Engineer: The target is a RibD domain-containing riboflavin biosynthesis protein from Actinomycetota, possibly a single domain of it. The binder is an 86-residue minibinder.

Target: MDAVDAPITLDRALTTTWGQGIGAEIMGRGKFGPQEGEWPDDGWRGWWGEEPPFRTPVVVLTHYAREPLHFDNGTSFHFMDATPKEALARAQELADGKDVRIGGGPSTIRQFLAADLVDFMHLVTVPITLGTGVLLWEGLDGIQDRFTVESTASASGLTHQFWNRATND

Starting binder: MYFFSHIPQFNDGLIEGIALKKEGDKFILRFKNEDHEYVDIEVDKDDPKQKKIVRALIEILKNSPDFYNSEKGRNEMLDFLEEELD

Structure prediction before any mutation:
Amino acid sequence: MDAVDAPITLDRALTTTWGQGIGAEIMGRGKFGPQEGEWPDDGWRGWWGEEPPFRTPVVVLTHYAREPLHFDNGTSFHFMDATPKEALARAQELADGKDVRIGGGPSTIRQFLAADLVDFMHLVTVPITLGTGVLLWEGLDGIQDRFTVESTASASGLTHQFWNRATND
Amino acid sequence: MYFFSHIPQFNDGLIEGIALKKEGDKFILRFKNEDHEYVDIEVDKDDPKQKKIVRALIEILKNSPDFYNSEKGRNEMLDFLEEELD
Repeated sequence: MDAVDAPITLDRALTTTWGQGIGAEIMGRGKFGPQEGEWPDDGWRGWWGEEPPFRTPVVVLTHYAREPLHFDNGTSFHFMDATPKEALARAQELADGKDVRIGGGPSTIRQFLAADLVDFMHLVTVPITLGTGVLLWEGLDGIQDRFTVESTASASGLTHQFWNRATND
Repeated sequence: MYFFSHIPQFNDGLIEGIALKKEGDKFILRFKNEDHEYVDIEVDKDDPKQKKIVRALIEILKNSPDFYNSEKGRNEMLDFLEEELD
């Protein structure tokens, strides 16, 4: 047995399906780039070069409209000044029957959680203290009542939590 | 299912992004906070606990679209870092 691989077997098994069944993404402007305000004429096309890993349409939430960007690998970025509900509706159109994934950052995810638009989360807790950060639940009253949570620990030290929308509404 | 998220959460909260890199002889976990500032944590590659955590993060990052680089560049860098941990 390769001792290096044995501790991560569960982590691999639980994450190898990430991205399957995703037809569109949503992200905040800060995850797309560092610029604020009006778009500068500097040609910024995202952090990922010419082969962004998404391979789907991606909705970027921003108050400043911009022409869509298209990449040869099937990724496209679509810029919207929209509420979470409006952004989700657009992403669902683009997803063409597949799921929509919110890619973050944390403040954007909190907005969708606050709007009660998230059906499923796979959180991976890393047992390291950074000295900076904000718990995802900060400011989200009653969120634990909206989900059922299943938790499992990996031999690697990571903990996987699966949050599913509660079904007794 | 309409939404879901894959977010690494640390004991003291969420970060904007995560990267793994090599600087000289050292491995660095680099985290980007919500203010787009970087926090660096050195990895002791001789500590079995830290090695296990980093290998698990490498595996997760191979499946995550949040990593900065093209898909090809991300996978090549992560494969390189994984080999350097051995």

What does the site look like?

Analyst: It spans several target strands and the loops and helices around them, mixing hydrophobic and charged side chains. All structures and binding outcomes here are computed, and none has been measured.

Engineer: Can I order K52E+R55K without expecting to lose binding?

Analyst: No, predicted binding drops. In the binder's first helix, R55 forms a salt bridge with target D5 and hydrogen-bonds to the backbone of target V4, while lysine holds neither. E52 keeps target S156 but loses P7. Either substitution could be responsible, and the starting design remains the incumbent.

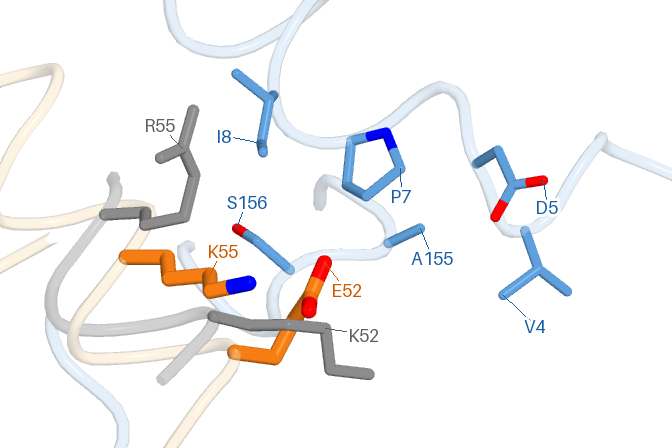
K52E+R55K near target V4, D5, P7 and S156, with old side chains gray, new ones orange and target residues blue. Here and below, any dashes link polar atoms that lie close in one sampled model; the text follows the consensus of the predictions, so the two can differ.

Engineer: Does L29A reduce the binder's predicted affinity?

Analyst: No, it stays about the same. L29, in the binder's third strand, only grazes target I128, so shortening it probably costs the interface little. The incumbent stays.

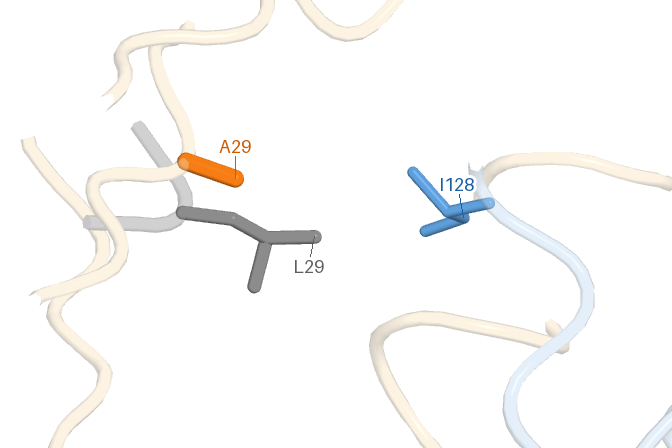
L29A beside target I128.

Engineer: Suppose I say K32P+D86E would impair recognition. True?

Analyst: Not true; predicted recognition holds steady. Binder position 32, in the third strand, trades a faint touch on target W47 for one on V134. The C-terminal residue brushes target V4 as either acid. Both look peripheral here, and neither substitution is kept.

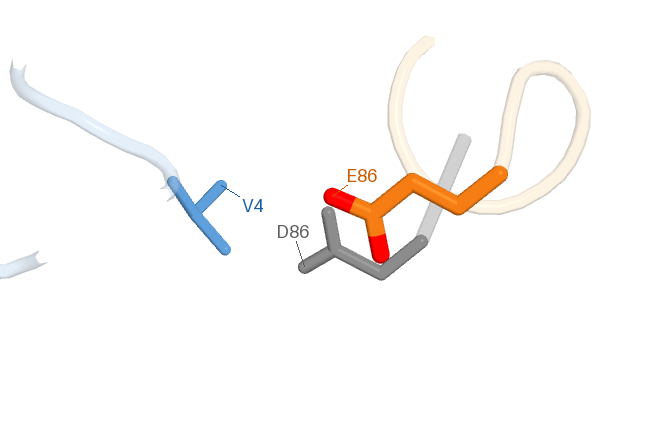
D86E beside target V4.

Engineer: Is I7V+N69K safe to order?

Analyst: Yes, binding should hold steady. In the binder's first strand, valine meets target I109, where isoleucine has no lasting contact. Loop position 69 stays at the fringe of target W47 and W48. Binder R55 loses its salt bridge, so gains and losses may cancel. The incumbent is unchanged.

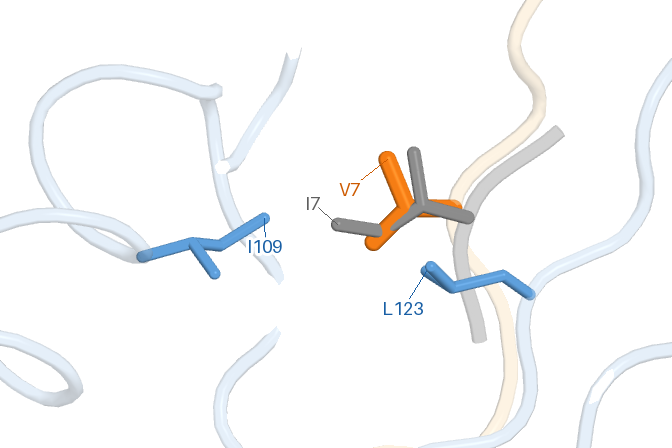
I7V with target I109 and L123.

Engineer: Does S5A+S70D weaken the modelled affinity?

Analyst: No, it raises it. Binder S5 only skims target I102 and H122, whereas A5 makes backbone hydrogen bonds with F120 and H122. Nearby, binder F3 pairs with target D119. A small nonpolar side chain may help this strand settle into the target's sheet. Position 70 has no consistent contact either way, but the credit can't be divided. This mutant becomes the incumbent.

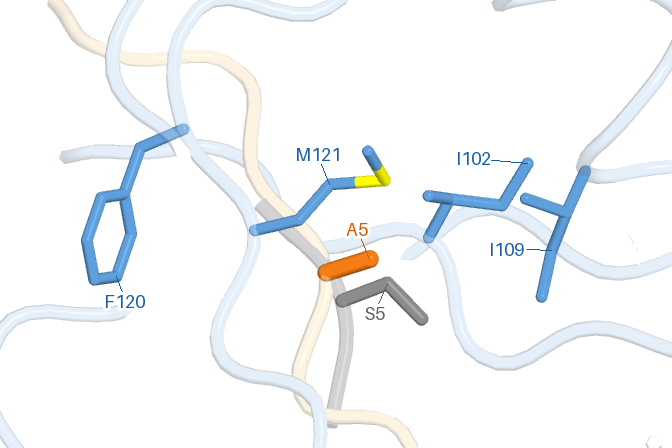
S5A among target I102, I109, F120 and M121.

Engineer: My claim is that E71I would impair recognition. Does it hold?

Analyst: It does; predicted recognition suffers. Neither side chain, in the binder's second helix, holds on to the target, so direct contacts don't explain it. Elsewhere, binder N33 and E34 lose hydrogen bonds to target T132 and S107, hinting at a shifted pose. E71 stays.

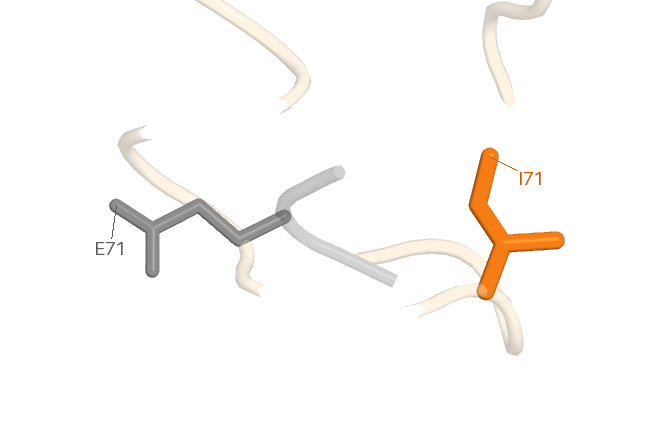
E71I, with the old binder laid onto the new pose and no target residue close enough to draw.

Engineer: Can I order F4V without worrying about binding?

Analyst: Yes, binding should improve. Binder F4 lies against target I22, D99, R101 and F120. Valine gives up I22 and D99 but keeps the others, along with backbone bonds to V100 and I102. Binder A5 now reaches target M121, and P8 reaches W18. Beta-branched residues favor strands, which may matter more here than aromatic bulk. F4V joins the incumbent.

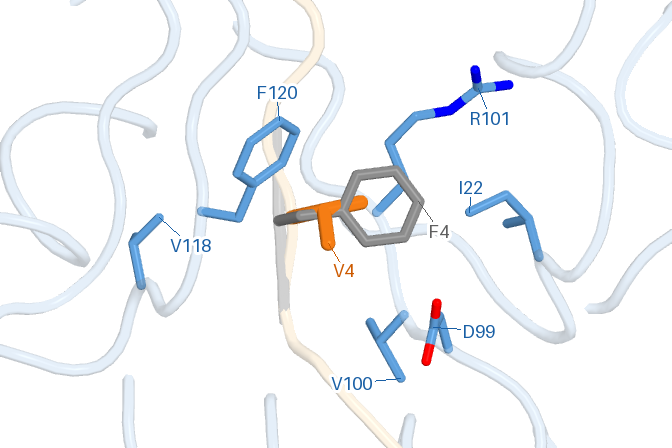
F4V among target I22, D99, V100, R101 and F120.

Engineer: Is I53Y expected to reduce affinity?

Analyst: Yes, it is. From the binder's first helix, I53 nestles against target P127 and I128, while tyrosine keeps only P127. Binder L14 and E16 also lose backbone bonds to the target. The larger ring probably fits this hydrophobic patch poorly, so isoleucine stays.

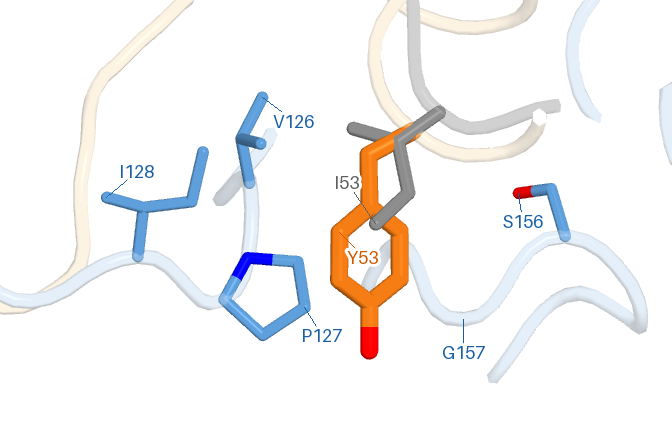
I53Y near target V126, P127 and I128.

Engineer: True or false: E16L would impair recognition?

Analyst: False; predicted recognition stays level. In the binder's second strand, both residues rest against target G30 and K31 and hydrogen-bond to K31 through their own backbone. Only glutamate's side-chain bond to the K31 backbone goes, so the carboxylate appears dispensable. The incumbent keeps E16.

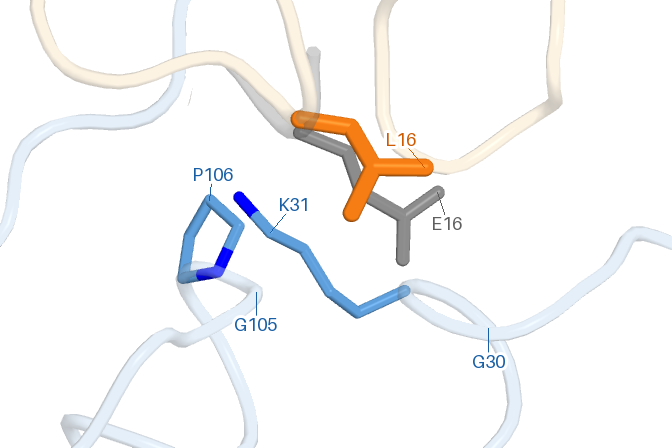
E16L beside target G30 and K31.

Engineer: Could I order A56I and expect to keep binding?

Analyst: No, predicted binding falls. Both side chains touch target L158, but along the same binder helix, K52 loses target P7, I53 loses P127 and I60 loses L158. The extra bulk seems to prop the helix away from the surface. Alanine stays.

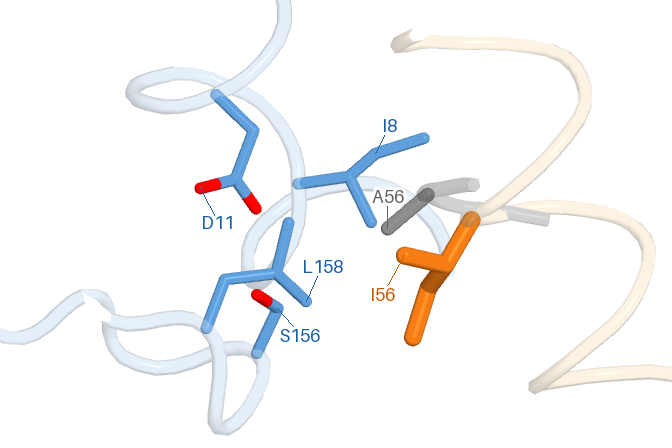
A56I near target I8, D11, S156 and L158.

Engineer: Does M1S+E16P lower the computed affinity?

Analyst: Yes, sharply. Binder M1 lies against target Q92 and G97, while serine merely brushes D99 and D119. P16 loses the G30 and K31 contacts. Proline lacks a backbone NH and disrupts strands, which could explain why it behaves differently from leucine, though M1S may contribute too. Neither is kept.

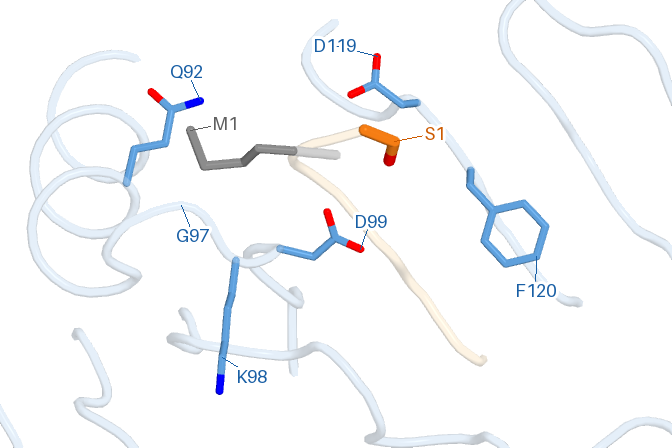
M1S near target Q92, G97, D99 and D119.

Engineer: Would it be true to say M1W+L85F impairs recognition?

Analyst: True; predicted recognition is far poorer. Tryptophan at the binder's N-terminus keeps target G97 but loses Q92, and binder H6 loses hydrogen bonds to target W18 and R101. F85, in the second helix, scarcely reaches target V4 and might disturb the binder's own core. Both mutants replacing M1 fare badly, but neither isolates it. The incumbent stands.

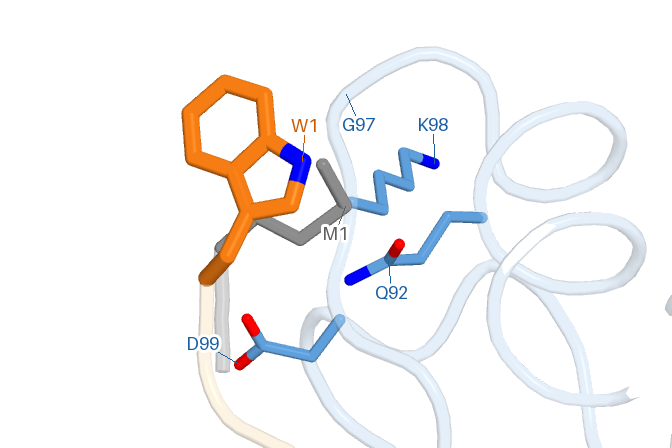
M1W beside target Q92, G97, K98 and D99.

Engineer: Can I order I7V+P8H without risking binding?

Analyst: No, predicted binding falls steeply. Binder V7 retains isoleucine's contacts with target I109 and L123 and its backbone pairing, and H8 touches target W18 as proline does. However, binder H6 and E16 lose hydrogen bonds to target W18 and K31. Since I7V appears in an earlier neutral mutant, I suspect proline's rigidity matters, although that background differs. Neither carries forward.

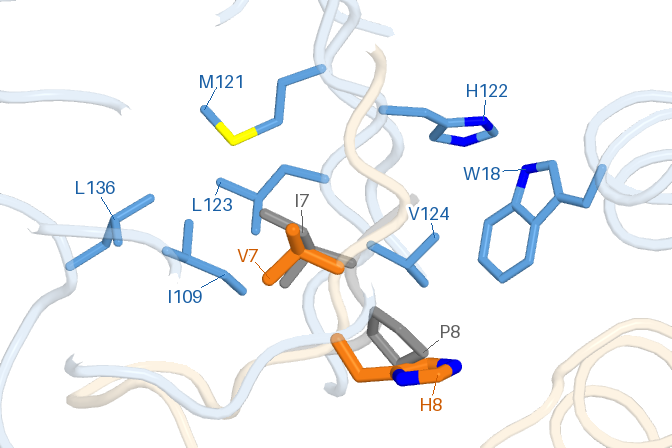
I7V+P8H with target W18, I109, H122, L123 and V124.

Engineer: Does A5G+V39A cost any predicted affinity?

Analyst: Yes, it reduces it. Binder G5 keeps the backbone bond to target H122 but loses the one to F120, along with the M121 contact. Glycine's flexibility may loosen the strand. In the fourth strand, A39 only grazes target T132, which valine sits against. Either loss could matter, and the incumbent stays.

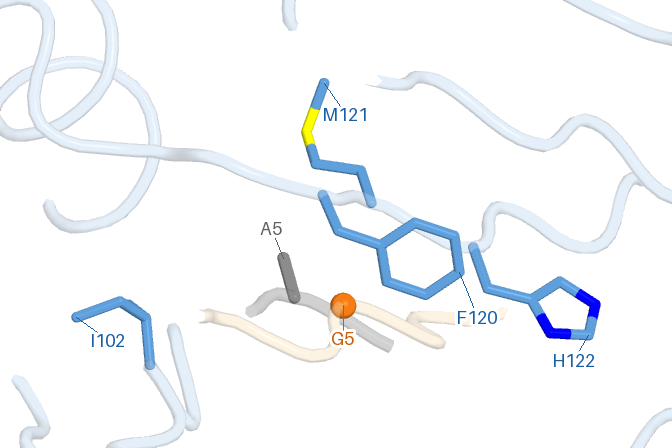
A5G among target I102, F120, M121 and H122.

Engineer: I propose that F3N+V4I would impair recognition. True?

Analyst: Not true; predicted recognition improves. Binder F3 sits among hydrophobic target residues, including I26, L88, V100, I102 and F112. Asparagine keeps L88 but trades the other nonpolar contacts for hydrogen bonds to Q92 and the L117 backbone, and the strand adds pairing with F120. Binder I4 regains target I22 while staying beta-branched. Better strand pairing may outweigh the lost burial, though neither substitution is tested alone. This mutant is the new incumbent.

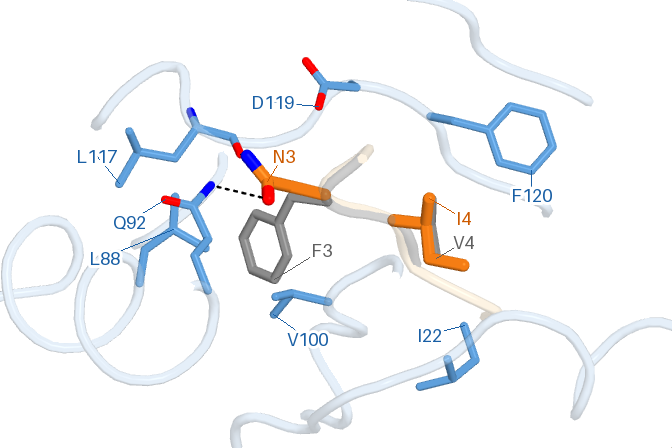
F3N+V4I among target I22, L88, Q92, L117, D119 and F120.

Engineer: Can I order N33D+I60V with no expected loss of binding?

Analyst: No, binding likely drops. Binder N33 hydrogen-bonds to target T132, a link that aspartate fails to keep. In the first helix, V60 still meets target T15, W18 and V124 but falls short of L158. Both losses are plausible causes, and neither substitution is kept.

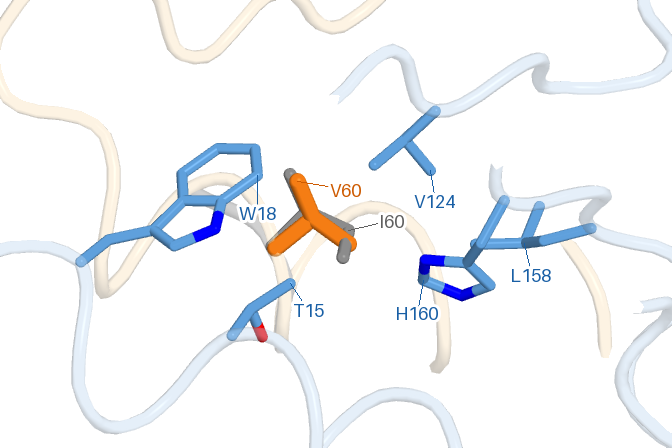
I60V among target T15, W18, V124 and L158.

Engineer: Which design comes out best overall?

Analyst: The one carrying F3N+F4I+S5A+S70D relative to the start. Its predicted binding is far better, and its interface is modelled with confidence.

Final binder: MYNIAHIPQFNDGLIEGIALKKEGDKFILRFKNEDHEYVDIEVDKDDPKQKKIVRALIEILKNSPDFYNDEKGRNEMLDFLEEELD

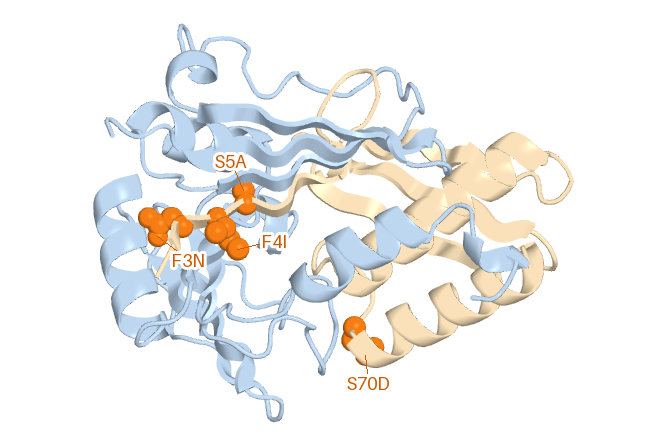
The whole final complex, with the target pale blue, the binder pale orange and side chains that differ from the start as orange spheres.

Engineer: What does this target want from a binder?

Analyst: The predictions favor a first strand that pairs with target V100 and I102 on one side and D119 through V126 on the other. On the binder, that means a beta-branched residue at 4 and alanine at 5, with asparagine at 3 working alongside I4. Keeping M1 and P8 is prudent. The following binder loop, F10 through L14, grips the target from V126 to L136, and position 16 accepts glutamate or leucine against target K31.

In the binder's first helix, they favor aliphatic I53, small A56 and probably full-length I60 against the target's hydrophobic surface, with R55 facing target D5. Binder N33 is worth keeping for its hydrogen bond. In the final model, binder D70 lies against target W48 and E71 forms a salt bridge with target R55, although neither contact appears when those positions are varied.

They argue against extra bulk at binder 53 and 56 and isoleucine at 71. Less certainly, since these come in pairs, they also disfavor glycine at 5, histidine at 8 and proline at 16.